# Reviewing nanobody mutations against a HicA family toxin

A proline in a surface loop marked the binding site on this target, a bacterial HicA family toxin from a type II toxin-antitoxin system. A histidine and an alanine flanked it, and nearby helices completed the surface facing the binder, a nanobody of 124 residues. All structures and outcomes here were computed, with no affinity measurements behind them.

Target sequence: MGDEYLLARMMRSKAGWGQADLERLYLSFGFDKREGGKHSVYVHPADPRQLRATVARHTSLPTGYVQTAIRLIRLLKEIQSESDP

Starting nanobody: EVQLVESGGGLVKPGGSLRLSCAASGFTKRIVAMAWFRQAPGKEREFVSAIWYNGNIYYADSVKGRFTISRDNAKNSLYLQMNSLRAEDTAVYYCAAATNLLYAGLRPSGFAYWGQGTLVTVSS

The predicted pose of the binder on its target:
Amino acid sequence: MGDEYLLARMMRSKAGWGQADLERLYLSFGFDKREGGKHSVYVHPADPRQLRATVARHTSLPTGYVQTAIRLIRLLKEIQSESDP
Amino acid sequence: EVQLVESGGGLVKPGGSLRLSCAASGFTKRIVAMAWFRQAPGKEREFVSAIWYNGNIYYADSVKGRFTISRDNAKNSLYLQMNSLRAEDTAVYYCAAATNLLYAGLRPSGFAYWGQGTLVTVSS
């Protein structure tokens, strides 16, 4: 079950989050972590070309990283909704 | 009643082949992903291979080039062709299915439905 509580907190305030927070969020929504050089890469098996993010390894990140995570999880939810009978 | 039933396990010599099957029945929601996991004695369950509803296929590094996953949507069945088997492939192999893309990943926690497993033993 994805971490809807963490998602809601990030949607209310996008500042003050780090790589570890985003990793927890991505992994909770079924994303797979892959190694990257100075960055962590998160890819969802349902659509690895579109459901993909690179996150810098910092304890405090620019808000764009959180905005990207919110967008990808919304897209994943849309894909699930279209797949339901 | 939702069921996943594995078959095709057995004893095989190193270098040999086996084909595992998994029959899915009783699902009222679309199966969005199916996967094979395995568990060797004393180890945690590990990812082997998976296929998503759109045809995307994934393999663990340890089995790439030797194992082939496939699915027959008409029969709602999942297969694993295992070639060039090695002693380290010895494990109980589990079929798993997911109906929710929000949680389905390459980890056991992403799958809500499990078969009881089929034993594969690779021994001289």

Numbering runs sequentially along each chain, without an antibody scheme. In the starting model, the binder's CDR2 lay against target P45 and A46, while CDR3 reached target H44, the helix spanning L76 to Q80, and the N-terminus. Each trial was built on and compared with the best design so far, called the working design.

## Trial 1: N56->Y

The predicted outcome of N56->Y in CDR2 was improved engagement of the target. The asparagine had hydrogen-bonded to the backbone of target P45. The tyrosine gave up that bond and lay against target A46 and P48, so broader nonpolar contact with the loop may have outweighed the loss in this setting. The mutation was carried forward.

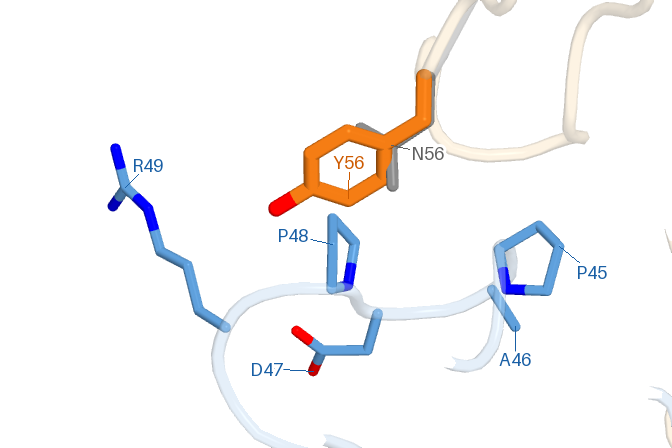
N56->Y beside target P45, A46, P48 and their neighbours, with the old side chain gray, the new one orange and target residues blue. Throughout, dashed lines are the polar contacts of just the one model drawn; the discussion ignores those that don't recur across predictions.

## Trial 2: Y58->F

The Y58->F variant was modelled to bind more weakly than the working design. This CDR2 tyrosine had rested on target P45 and hydrogen-bonded to its backbone. The variant could not be placed reliably, but phenylalanine lacks only the hydroxyl, which pointed to the hydrogen bond as the likely loss. Y58 stayed.

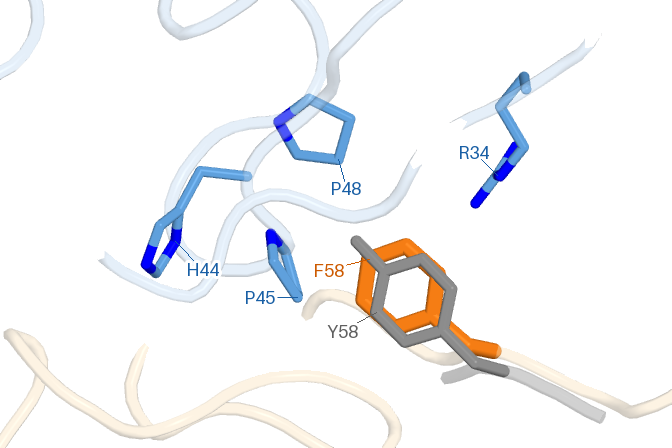
Y58->F with target R34, H44, P45 and P48.

## Trial 3: T99->Q

T99->Q in CDR3 made no appreciable difference to predicted binding. Threonine only grazed target Q80, and the longer glutamine did the same. Binder W52 gained a contact with target H44, without evident benefit, and the mutation was not kept.

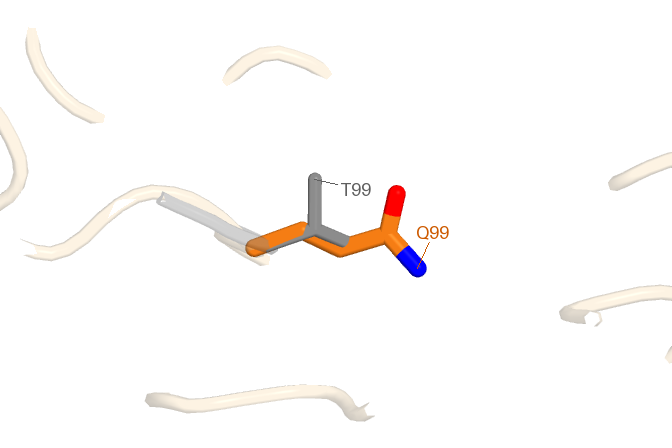
T99->Q, with no target residue near enough to be drawn.

## Trial 4: L101->I

For the L101->I variant, computed affinity stayed about level. This CDR3 leucine had packed against target I79 and Q80 while its backbone hydrogen-bonded to H44 and Q80. Isoleucine preserved all of this and also reached target A46 and L76, and binder W52 again met target H44. The helical patch appeared to accept either aliphatic shape, and L101 was retained.

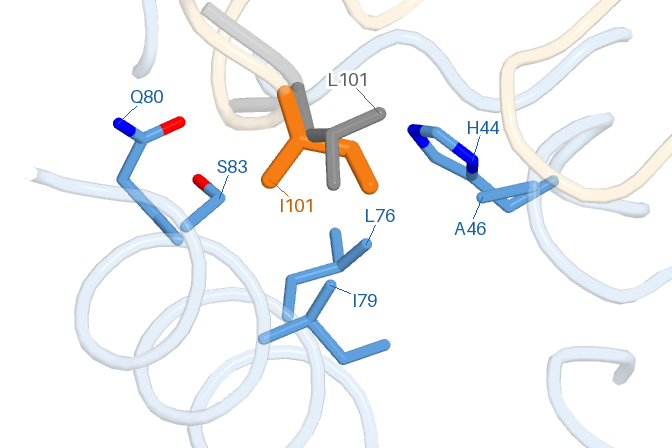
L101->I among target H44, A46, L76, I79, Q80 and S83.

## Trial 5: L101->T

Against the working design, L101->T was predicted to give a poorer binder. The backbone bonds to target H44 and Q80 survived, but the packing against I79 and Q80 disappeared, and a new contact between binder R30 and target S83 did not compensate. Threonine branches as isoleucine does, so its smaller size and polar hydroxyl were the likelier problem. Leucine remained.

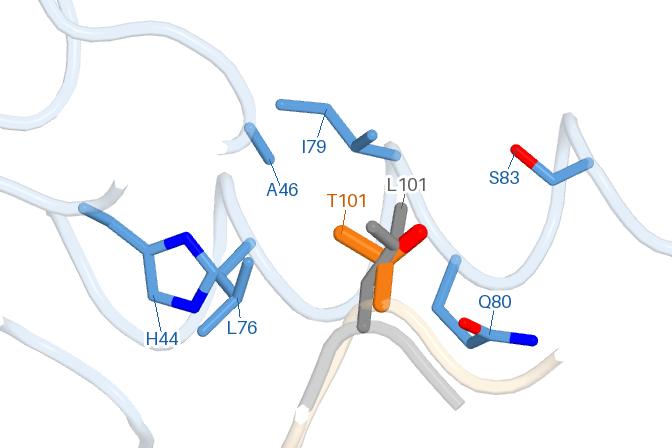
L101->T among target H44, A46, L76, I79, Q80 and S83.

## Trial 6: L102->N

The computed result of L102->N in CDR3 was a large loss in engagement. The leucine had leaned on target L76 and K77, where a leucine and the hydrocarbon stem of a lysine offer nonpolar surface. A polar amide plausibly suited that surface badly, although the variant gave no dependable structure to confirm it. The mutation was dropped.

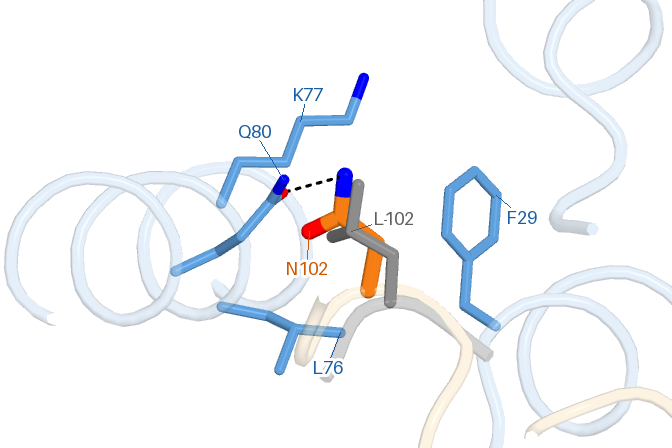
L102->N with target F29, L76, K77 and Q80.

## Trial 7: Y53->W

With Y53->W in CDR2, modelled binding was stronger than that of the working design. The tyrosine had only brushed target I79 and S83. Tryptophan settled against target A46 and I79, and neighbouring binder W52 gained contact with target H44. The larger ring probably helped by spanning the target's loop and helix. W53 joined Y56 in the working design.

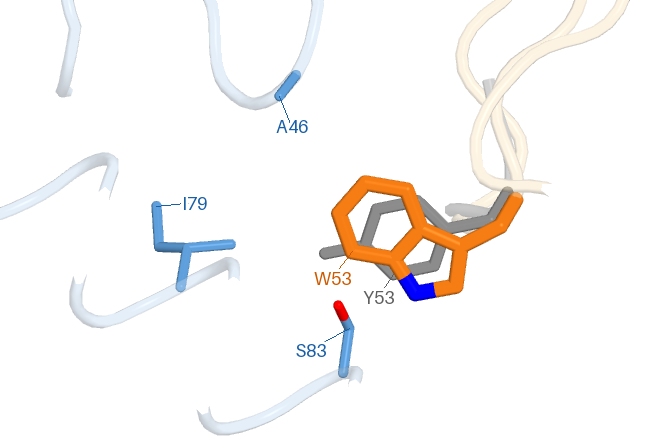
Y53->W with target A46, I79 and S83.

## Trial 8: Y58->N

Y58->N made the nanobody bind better in the prediction. Like tyrosine, asparagine touched target P45 and hydrogen-bonded to its backbone. Together with the phenylalanine result, this suggested that a hydrogen-bond donor mattered more here than a ring.

CDR3 contacts shifted too. Binder T99 gained a backbone bond to target Q80, and binder R107 traded a bond to the backbone of target F31 for a salt bridge with D32. Binder L101 lost its backbone bond to target H44, and binder L106 left target D32. The gain may therefore have arisen partly away from the mutation. N58 was carried forward.

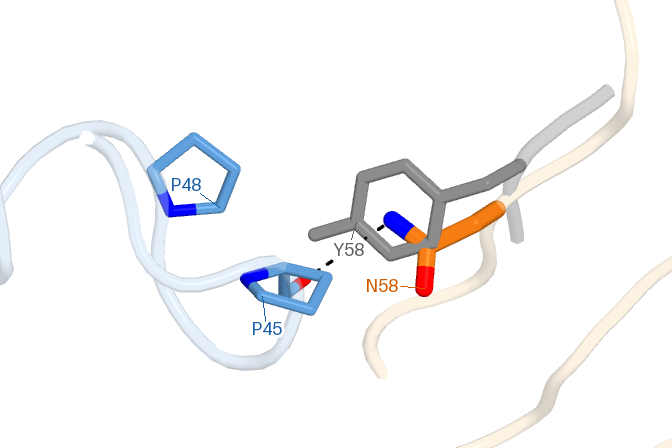
Y58->N with target P45 and P48.

## Trial 9: W52->Y

For the W52->Y variant, predicted affinity fell sharply. This CDR2 tryptophan had covered target H44, P45 and A46, whereas tyrosine reached only P45. Binder W53 also lost target A46, and binder N58 lost both its bond and its packing at target P45. Binder L101 and L106 regained their earlier contacts, but that was not enough. The indole seemed to support the seating of its CDR2 neighbours, and it was kept.

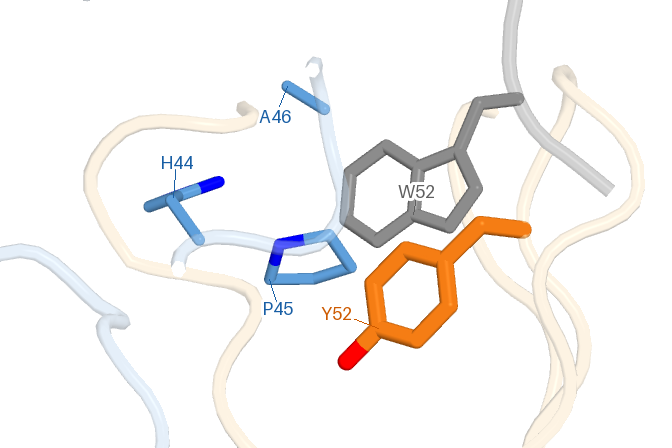
W52->Y with target H44, P45 and A46.

## Trial 10: W52->T

W52->T was predicted to leave a far poorer binder than the working design. No trustworthy arrangement of the complex emerged, so the new contacts were unknown. A small polar side chain presumably could not replace the broad face that tryptophan laid across target H44, P45 and A46. The working design was unchanged.

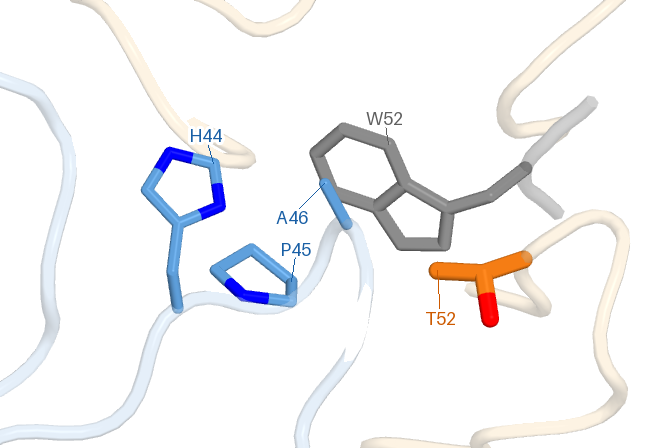
W52->T with target H44, P45 and A46.

## Trial 11: W52->F

The modelled outcome of W52->F was a large loss in engagement. Phenylalanine held on to target P45 and A46 but missed H44. As with tyrosine, binder W53 came away from target A46 and binder N58 from target P45. Restored contacts at binder L101 and L106, and a bond from binder R30 to the backbone of target S83, did not offset this. Aromatic character alone appeared insufficient, and W52 stayed.

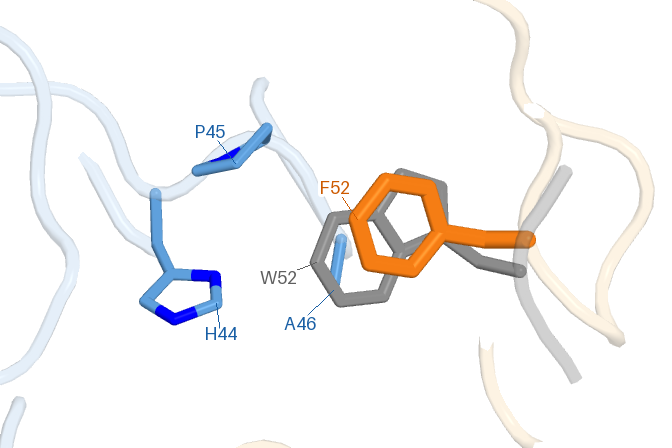
W52->F with target H44, P45 and A46.

## Trial 12: Y56->N and L102->V

The variant combining Y56->N and L102->V was computed to bind more strongly than the working design. Back at binder position 56, asparagine recovered the bond to the backbone of target P45 and kept contact with A46, while giving up P48. In CDR3, valine left target L76, kept K77, and added F29 and Q80. Binder Y103 also gained a hydrogen bond to target E4.

The compact valine may have fitted better between the helices, but neither mutation was tried alone in this background, so the credit belonged to the pair. Both were carried forward.

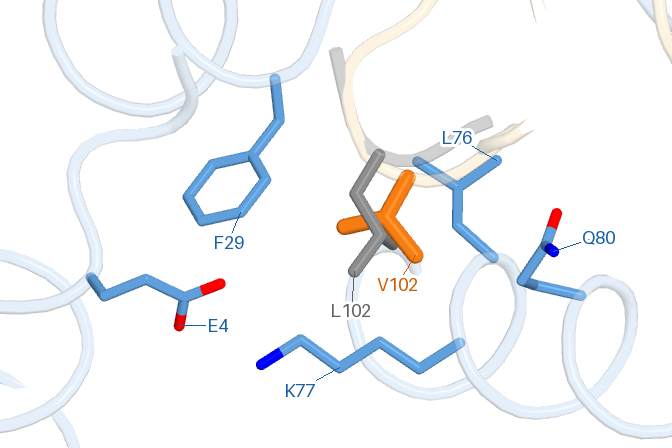
L102->V with target E4, F29, L76, K77 and Q80.

## Trial 13: Y103->W

Y103->W in CDR3 made predicted binding worse. The tyrosine had nestled against target M1, G2 and F29 and hydrogen-bonded to E4, while tryptophan retained only M1. The bulkier ring probably fitted this corner less well, and it had no hydroxyl to offer the glutamate. Y103 was retained.

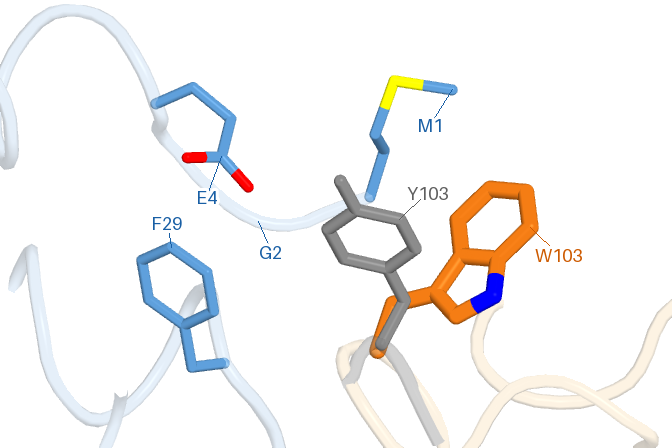
Y103->W with target M1, G2, E4 and F29.

## Trial 14: W52->P

With W52->P, expected affinity dropped far below that of the working design. The variant's position on the target was too uncertain to read contacts from. Proline removed the indole that had covered target H44, P45 and A46, and its constrained backbone may also have distorted CDR2. It was not adopted.

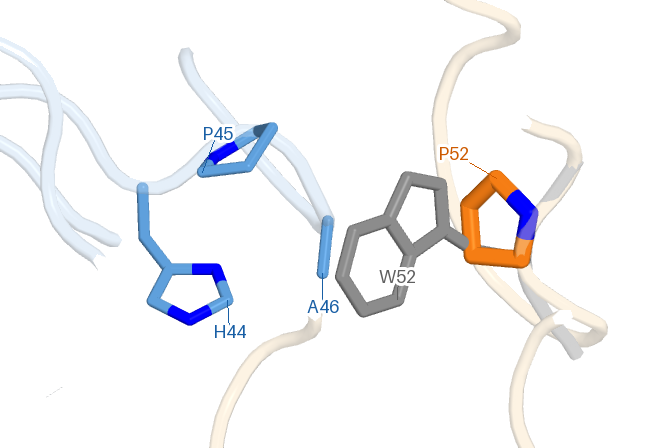
W52->P laid onto the earlier design's pose, with target H44, P45 and A46.

## Trial 15: N56->W

N56->W was predicted to leave the binder essentially unchanged in strength. Tryptophan kept the bond to the backbone of target P45 and the contact with A46, and extended to P48. The contacts did not explain why this added reach brought nothing when tyrosine had helped earlier, though the surrounding binder residues had since changed. N56 stayed.

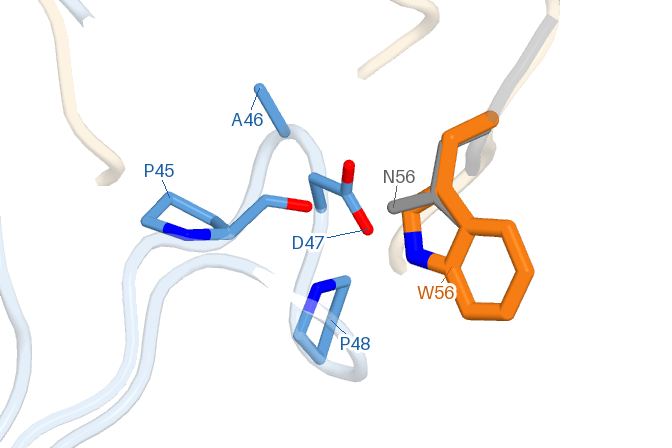
N56->W with target P45, A46, D47 and P48.

## Trial 16: L101->Y and G105->L

The predicted outcome of L101->Y with G105->L, both in CDR3, was a large loss in engagement. The leucine had sat against target L76, I79 and Q80 with a backbone bond to Q80, while the glycine had scarcely met target G30 and P45. The variant yielded no reliable complex. Tyrosine may have crowded the helix, or replacing glycine may have disturbed the shape of CDR3, but the effects could not be separated. Neither mutation was kept.

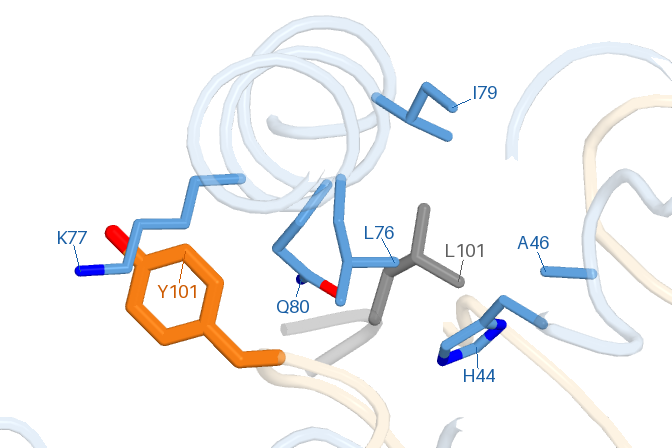
L101->Y with target H44, A46, L76, K77, I79 and Q80.

## The resulting design: Y53->W, Y58->N and L102->V

The best design overall came from trial 12. It carried Y53->W, Y58->N and L102->V, with position 56 back at asparagine. Its interface was modelled with confidence, and it was predicted to bind far better than the start.

Final nanobody: EVQLVESGGGLVKPGGSLRLSCAASGFTKRIVAMAWFRQAPGKEREFVSAIWWNGNINYADSVKGRFTISRDNAKNSLYLQMNSLRAEDTAVYYCAAATNLVYAGLRPSGFAYWGQGTLVTVSS

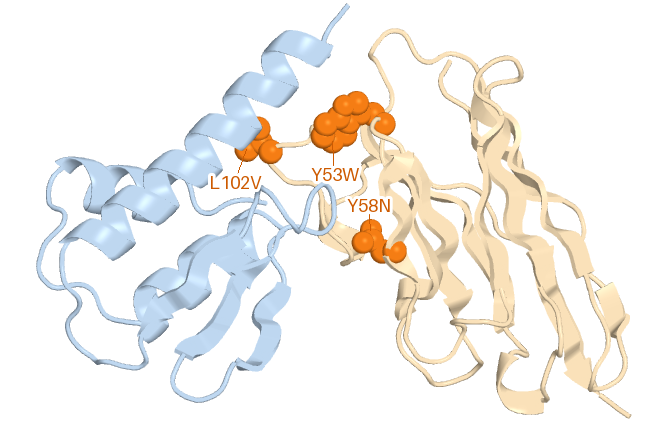
The whole final complex, with the target pale blue, the binder pale orange and side chains that differ from the start as orange spheres.

## What this target wanted from a binder

At the target's H44 to A46 loop, the predictions favored broad rings alongside hydrogen-bond donors. Binder W52 accepted none of the replacements tried, and W53 linked that loop to target I79. Binder N54, N56 and N58 bonded to the loop's backbone. Position 58 did best with asparagine, whereas position 56 also accommodated tyrosine or tryptophan.

Along the target's helices, the predictions favored aliphatic side chains in CDR3: leucine or isoleucine at 101, and valine at 102 as tested together with N56. Binder Y103 suited the target's N-terminus and E4, and binder R107 paired with target D32, although that arginine was never varied.

The predictions argued against replacing binder W52, removing the donor at 58, putting small polar residues at 101 or 102, enlarging 103 to tryptophan, or adding bulk at 101 and 105 together.